Client: The target is the DUF2116 family Zn-ribbon domain-containing protein from a Rikenellaceae bacterium, possibly just one domain of it: MRTKKQTKCYCLECGTELTGRKGKKFCNTDCKNKYNNRKNQTIRRYKEETINRLSRNYEILESLLMEKLPNMGLKELNSLGFDDNCFTIRTKENHGHDTRCCFDISYDITSNKIFNIKRKSLTKD

The starting nanobody, numbered sequentially along its chain, is: QVQLQESGGGLVQAGGSLRLSCAASGSSLSIKSAGWYRQAPGKQREFVAISVIPGSLAAGSVKGRFTISRDNAKNTVYLQMNSLEPEDTAVYYCNVWIERVLYWGQGTQVTVSA

In silico complex, binder last:
Amino acid sequence: MRTKKQTKCYCLECGTELTGRKGKKFCNTDCKNKYNNRKNQTIRRYKEETINRLSRNYEILESLLMEKLPNMGLKELNSLGFDDNCFTIRTKENHGHDTRCCFDISYDITSNKIFNIKRKSLTKD
Amino acid sequence: QVQLQESGGGLVQAGGSLRLSCAASGSSLSIKSAGWYRQAPGKQREFVAISVIPGSLAAGSVKGRFTISRDNAKNTVYLQMNSLEPEDTAVYYCNVWIERVLYWGQGTQVTVSA
Repeated sequence: MRTKKQTKCYCLECGTELTGRKGKKFCNTDCKNKYNNRKNQTIRRYKEETINRLSRNYEILESLLMEKLPNMGLKELNSLGFDDNCFTIRTKENHGHDTRCCFDISYDITSNKIFNIKRKSLTKD
Repeated sequence: QVQLQESGGGLVQAGGSLRLSCAASGSSLSIKSAGWYRQAPGKQREFVAISVIPGSLAAGSVKGRFTISRDNAKNTVYLQMNSLEPEDTAVYYCNVWIERVLYWGQGTQVTVSA
């Protein structure tokens, strides 16, 4: 006869072996709260880091737009702190030539430069 | 109301150096970016340098010779110009971006004699 028991169940927070009903995940409310609080803090930090990267890119693009600098080498752009892996939307992709957005600012990018920086109309959609 | 005062221009011999200053006056200023531009007689205004936190960049024609910097405590932007050449002769303008407005200075003359 095969044994059906594969593993014992353990509290997700403290690791203590659980007793009681099937599907129990925490030994008590304190462990449940600690686990959820730590998980939520981690999620919040990840979101904040991504938003900060997008915001930095936006400030750089906005500054280029305000200064009327219509194109820039990607190496120079990266030296300003631009993260070319971080954008909100890709609206066109064409073998090494992307059109992307960082919020309401669109730009074209290749492997070595960015250009065609413009602010989108927010009323169109 | 923000006003910009440029200073540090003048006449200098080729190979010399100048440091331009652009001081912003007003209360509680936070400069998001700053730039230097120049305009020679009969030519269009051209980009010289930009400072965006945390980085800065100079135009290719002046790279390695000109450096933009700033002192946020004094709300002042600088352009250090080294190894000056007669082709650098122009009126130099600073700008600063504060909140939603880009402010321009009135310009300072730099003349480089052979």

Consultant: All structures and binding outcomes here are computed predictions, with no experiment behind them.

Client: Is the nanobody mutation Ser33→Arg enhancing, neutral or detrimental for affinity?

Consultant: Detrimental, by prediction. Ser33, in CDR1, only grazes the target's Ser63 and Glu67. Arginine might seem a match for that glutamate, but the variant has no reliable pose, perhaps because the long side chain lacks room.

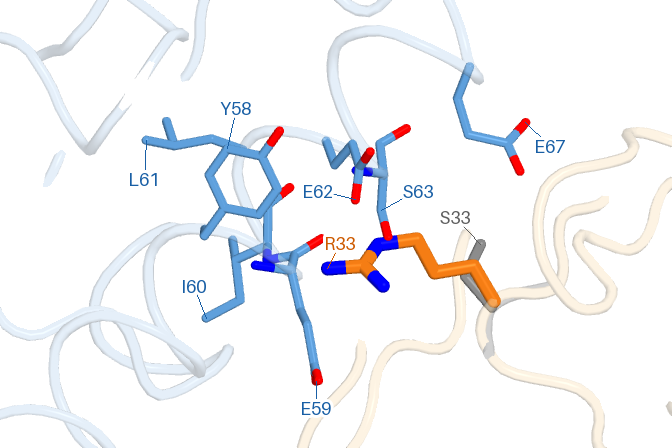
Ser33→Arg overlaid on the earlier pose near target Glu59, Ser63 and Glu67, with the old side chain gray, the new one orange and target residues blue. The close-ups each come from a single predicted structure, whose polar contacts are dashed; the description keeps to bonds found in a majority of the models.

Client: Does Gly35→Ala enhance binding?

Consultant: Yes, in the prediction, and it becomes the reference. This CDR1 position brushes target Glu67 before and after. Elsewhere, the backbones of nanobody Val52 and Ile53 gain hydrogen bonds to target Arg56, while nanobody Ile50 loses its packing against Glu67. The added methyl may act indirectly, by adjusting how CDR2 sits.

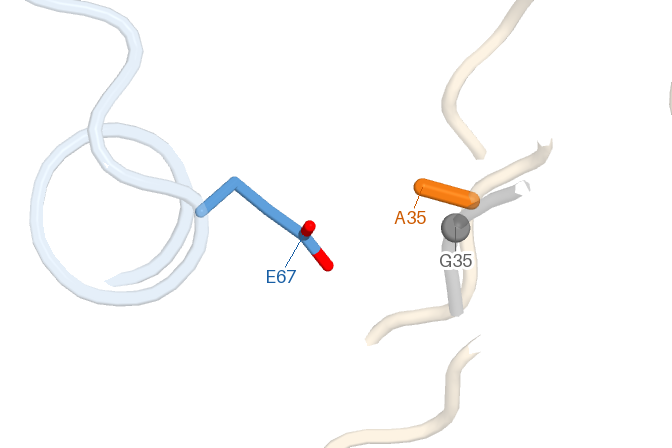
Gly35→Ala beside target Glu67.

Client: Does Leu102→Pro help or hurt?

Consultant: It is predicted to hurt. Leu102, in CDR3, rests against target Met66, a good hydrophobic pairing. With proline, no dependable pose emerges. Its ring has less reach and constrains the backbone, and either could matter.

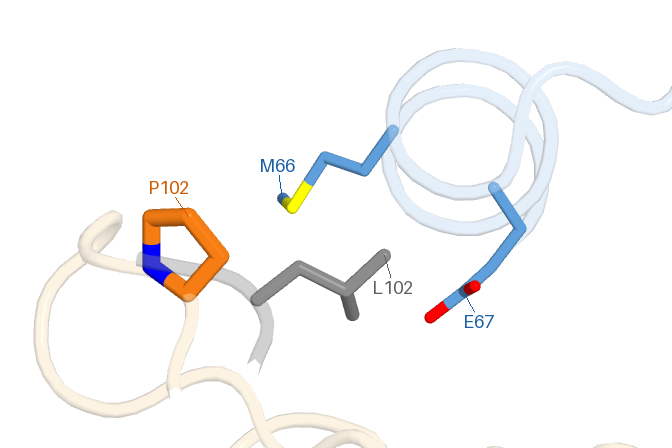
Leu102→Pro near target Met66 and Glu67.

Client: Will the target be bound less tightly after Gly55→Arg?

Consultant: Yes, much less tightly, the model suggests. Gly55, in CDR2, lightly touches the target's Arg56, Ser79 and Leu80. The variant has no trustworthy placement. The loop may need glycine's small size or backbone freedom here.

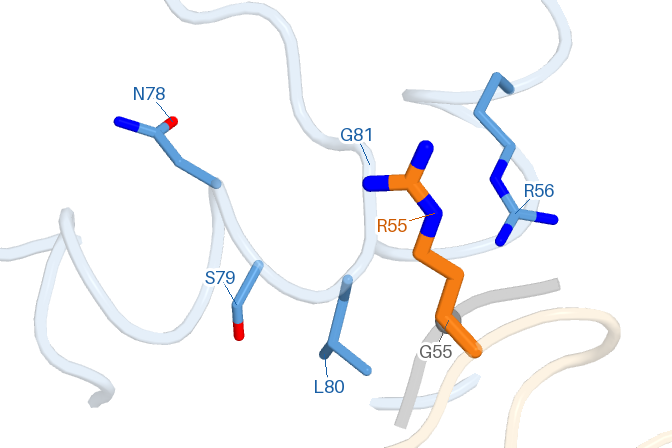
Gly55→Arg near target Arg56, Ser79 and Leu80.

Client: How does binding shift, if at all, with Leu102→Thr?

Consultant: Predicted binding shifts downward. Threonine still meets target Met66, and nanobody Ile50 and Val52 gain packing against target Glu67 and Ser63, respectively. However, both backbone hydrogen bonds to target Arg56 disappear, as does the one from nanobody Asn95 to Glu67. A shorter, more polar side chain seems to seat the interface differently.

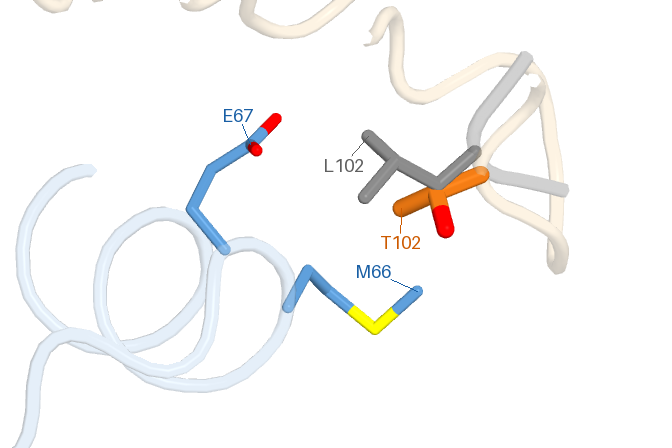
Leu102→Thr beside target Met66 and Glu67.

Client: How would you classify the effect of Asn95→Asp?

Consultant: As strongly detrimental to predicted affinity. Asn95, in CDR3, hydrogen-bonds to target Glu67, and the variant cannot be placed with confidence. Aspartate has nearly the same shape, but it replaces a hydrogen-bond donor with a negative charge that probably repels the glutamate.

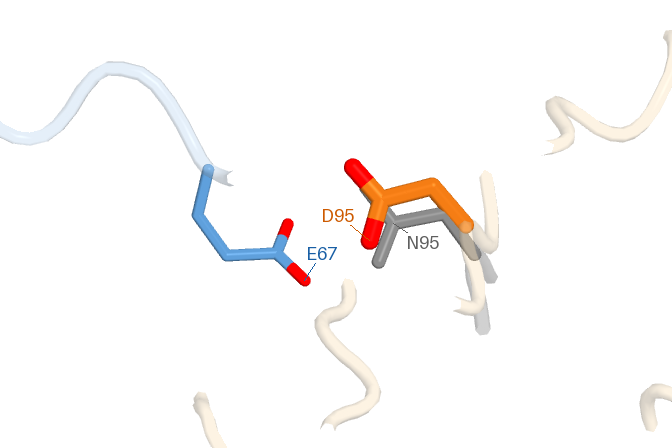
Asn95→Asp near target Glu67.

Client: Does Ser33→Asn improve binding?

Consultant: No, computed binding is about the same. Asparagine turns serine's faint contacts into a hydrogen bond with target Ser63. That bond may merely repay the cost of taking polar groups out of water. The reference keeps serine.

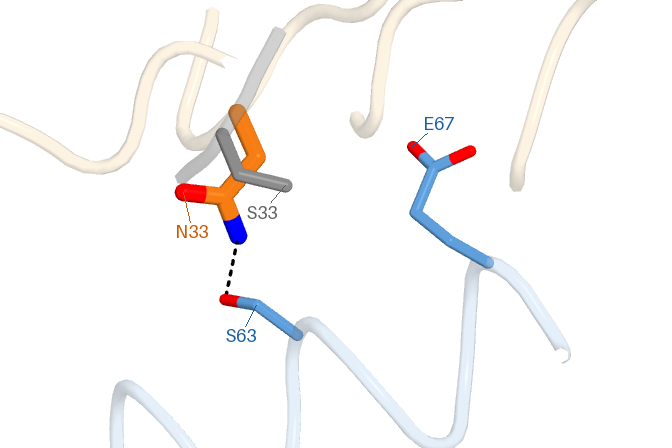
Ser33→Asn beside target Ser63 and Glu67.

Client: Is Leu102→Arg a help or a hindrance?

Consultant: A major hindrance, by prediction. Leucine's contact with target Met66 gives way to an uncertain pose. Although target Glu67 is nearby, a long, charged side chain appears to be a poor substitute for compact hydrophobic packing.

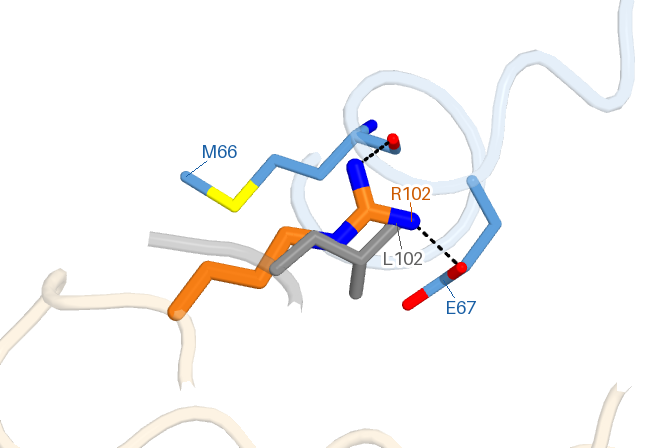
Leu102→Arg near target Met66 and Glu67.

Client: Is the target held less tightly after Gly55→Pro?

Consultant: Yes, far less tightly in the model. Glycine lies close to the target's Arg56, Ser79 and Leu80, whereas proline yields no convincing pose. Two very different replacements fare badly, which suggests that this loop needs a shape or close approach that glycine allows.

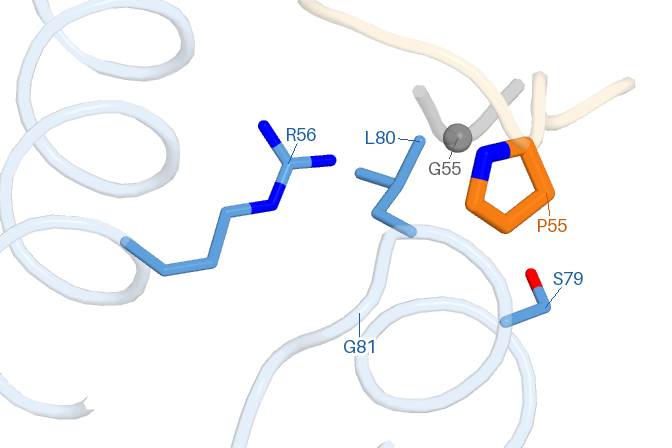
Gly55→Pro overlaid on the earlier pose near target Arg56, Ser79 and Leu80.

Client: Which way, if either, does binding move with Lys32→Arg?

Consultant: Upward, in the prediction. Lys32, in CDR1, has no lasting contact with the target, but arginine forms a salt bridge with target Glu62. The charge is unchanged, so the gain likely comes from arginine's reach and its broad, hydrogen-bonding tip. The reference now carries Ala35 and Arg32.

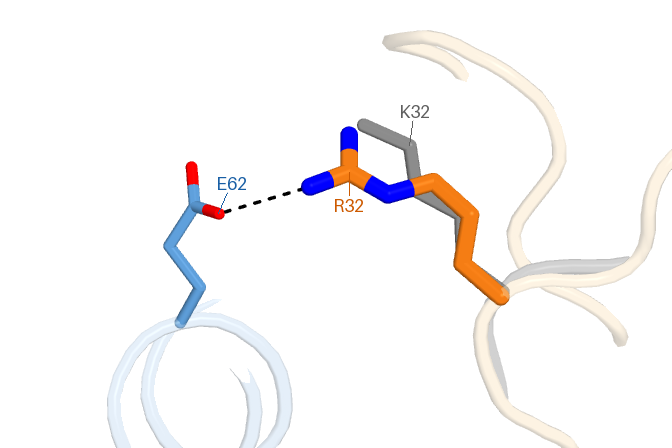
Lys32→Arg beside target Glu62.

Client: On that reference, is Ser33→Asn enhancing, neutral or detrimental?

Consultant: It is predicted to be detrimental. Asparagine again hydrogen-bonds to target Ser63 where serine makes only glancing contact, but nanobody Leu102 loses packing against target Glu67. The same mutation is neutral beside Lys32, so its effect seems to depend on its neighbor. Serine stays.

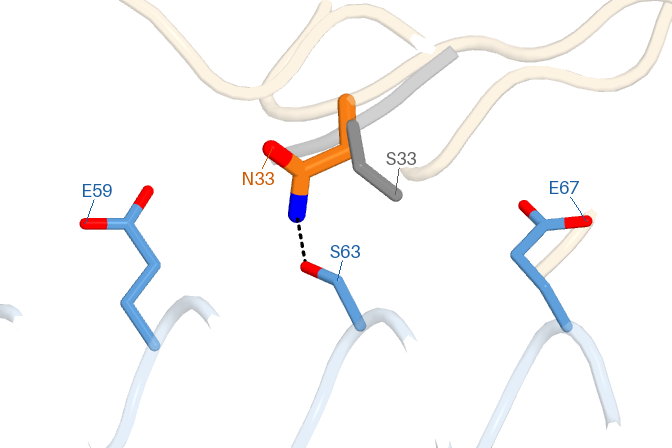
Ser33→Asn near target Glu59, Ser63 and Glu67.

Client: Does Pro54→Ser strengthen binding?

Consultant: Yes, modelled binding is stronger. Pro54, in CDR2, makes no consistent target contact. Serine hydrogen-bonds to the backbone of target Leu80, and nanobody Gly55 gains a backbone-to-backbone hydrogen bond with that same residue. Removing the ring plausibly lets the loop settle there. Ser54 joins Ala35 and Arg32 in the reference.

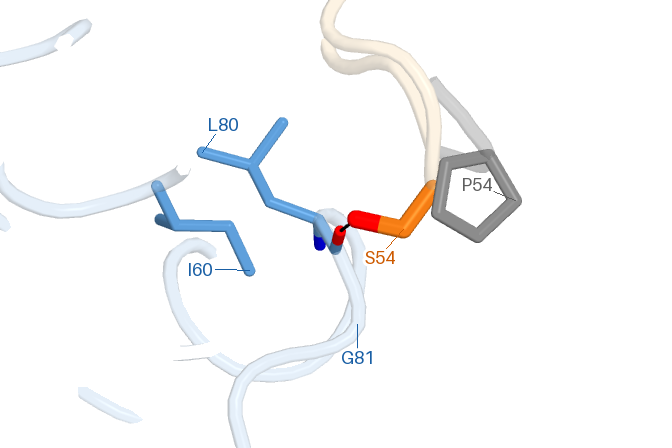
Pro54→Ser near target Ile60, Leu80 and Gly81.

Client: Does Leu102→Val help or hurt?

Consultant: It hurts predicted binding. Valine still lies against target Met66, so the contacts alone don't explain the drop. Like threonine, it is shorter than leucine and branches next to the backbone, so it may fit less snugly despite being hydrophobic.

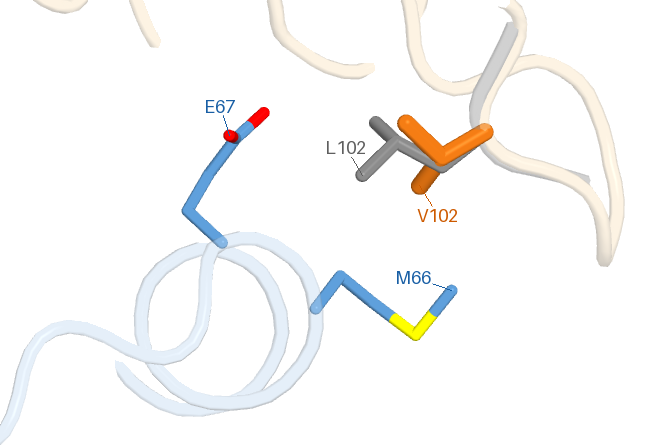
Leu102→Val beside target Met66 and Glu67.

Client: Will binding be looser after Leu102→Trp?

Consultant: Yes, it is expected to be much looser. Leucine fits against target Met66, but the tryptophan variant finds no well-defined pose. Its rigid double ring is probably too bulky for the space.

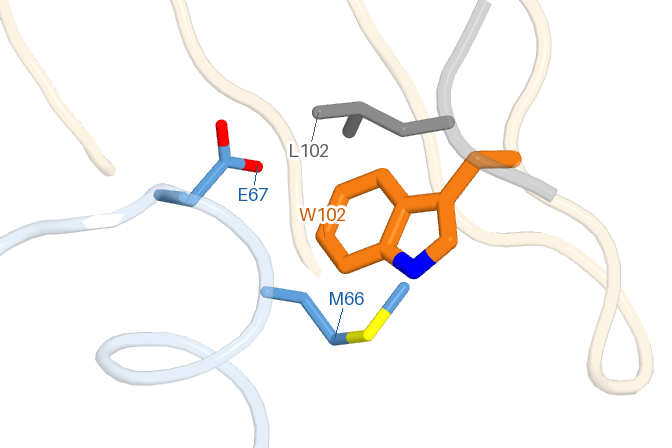
Leu102→Trp near target Met66 and Glu67.

Client: Can you tell me how binding shifts with Ile53→Leu?

Consultant: It doesn't appreciably shift in the prediction. Ile53, in CDR2, just skims target Glu59, and leucine keeps no regular contact. This side chain seems to contribute little to the interface, and the reference retains isoleucine.

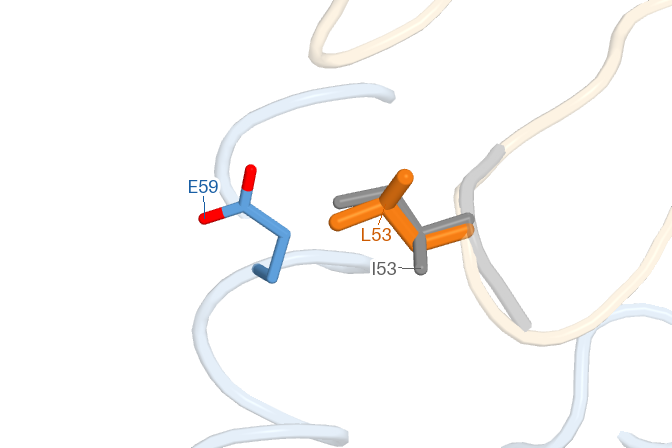
Ile53→Leu near target Glu59.

Client: How would you class Ser30→Arg for affinity?

Consultant: Neutral, as computed. Ser30, in CDR1, has no persistent target contact, and arginine only brushes target Glu59 without forming a salt bridge. Simply adding positive charge near an acidic patch appears insufficient, and the mutation is not kept.

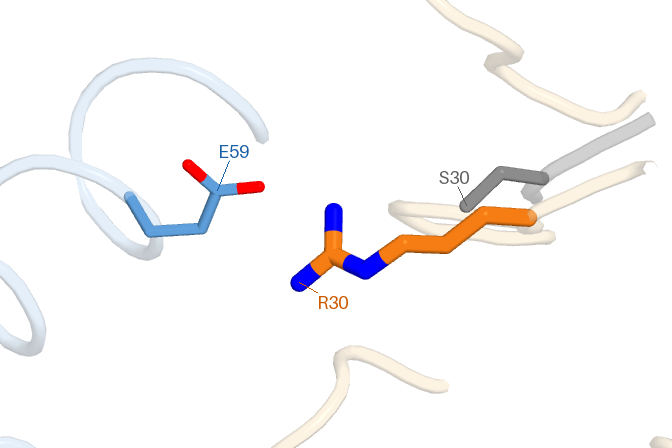
Ser30→Arg near target Glu59.

Client: Does Leu102→Phe enhance binding?

Consultant: No, it greatly reduces predicted binding. Phenylalanine keeps leucine's contact with target Met66 and also presses against target Glu67, so lost contact is not the explanation. The flat ring may fit awkwardly or crowd the glutamate, which would agree with a site that is selective for shape.

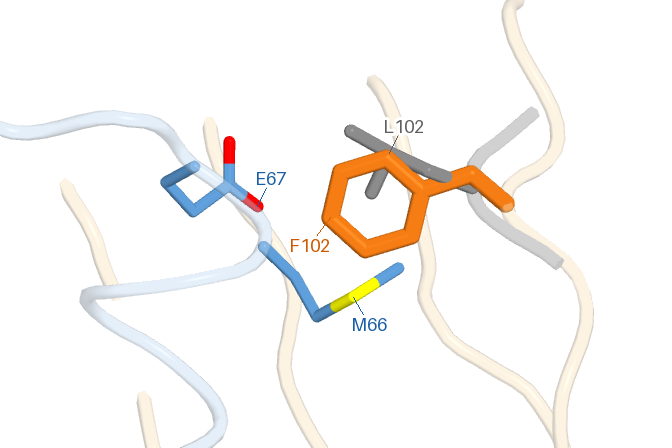
Leu102→Phe beside target Met66 and Glu67.

Client: Does Ile50→Tyr help or hurt?

Consultant: It hurts badly, according to the model. Ile50, in CDR2, lies at the edge of contact with the target's Glu67, Leu69 and Leu80. Tyrosine leaves the pose unresolved, possibly through crowding. Light contact need not mean there is room for a ring.

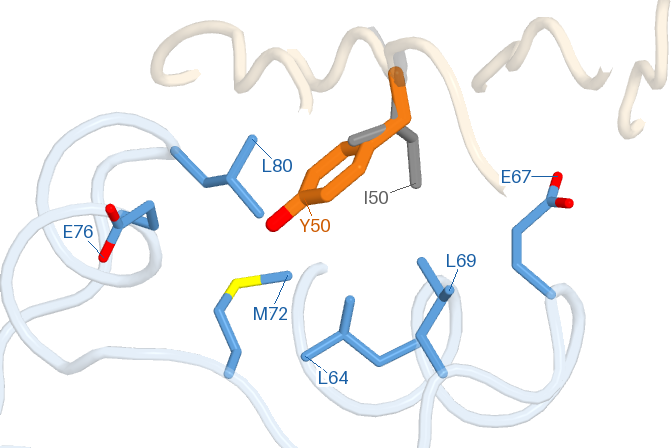
Ile50→Tyr overlaid on the earlier pose near target Glu67, Leu69 and Leu80.

Client: Which design comes out best across these steps?

Consultant: The one with Lys32→Arg/Gly35→Ala/Pro54→Ser. It is predicted to bind far better than the starting nanobody, although confidence in its interface is only moderate. Its sequence is: QVQLQESGGGLVQAGGSLRLSCAASGSSLSIRSAAWYRQAPGKQREFVAISVISGSLAAGSVKGRFTISRDNAKNTVYLQMNSLEPEDTAVYYCNVWIERVLYWGQGTQVTVSA

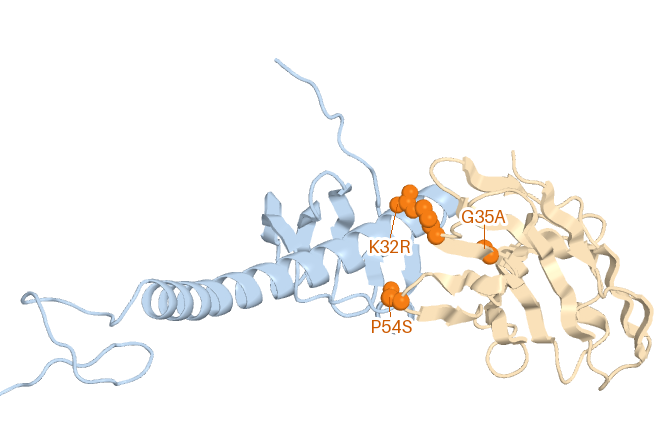
The whole final complex, with the target pale blue, the nanobody pale orange and the side chains that differ from the start as orange spheres.

Client: What does this target want from a binder?

Consultant: The predictions favor polar partners for its helical glutamates and well-fitted hydrophobic groups alongside them. In the best design, nanobody Arg32 forms salt bridges with target Glu59 and Glu62. Target Glu67 takes hydrogen bonds from nanobody Asn95 and framework Tyr37, which also bonds to its backbone. Target Leu80 offers its backbone to nanobody Ser54 and Gly55, favoring a small polar residue followed by glycine.

For packing, nanobody Leu102 and Trp97 share target Met66, with Trp97 also covering target Glu62 and Ser63. Framework Phe47 meets target Leu69. Nanobody Val52 rests on target Leu80, and nanobody Leu57 spans the target's Met72, Glu76 and Leu80. Of these packing positions, only 102 is varied, and there leucine outperforms every shorter, aromatic or charged replacement tried.

Elsewhere on the nanobody, the predictions favor alanine over glycine at 35 and a small serine at 33. They argue against a negative charge at 95, tyrosine at 50, and arginine or proline at 55. Arginine is favored where it actually forms a salt bridge, and an extra contact is no guarantee of a better design.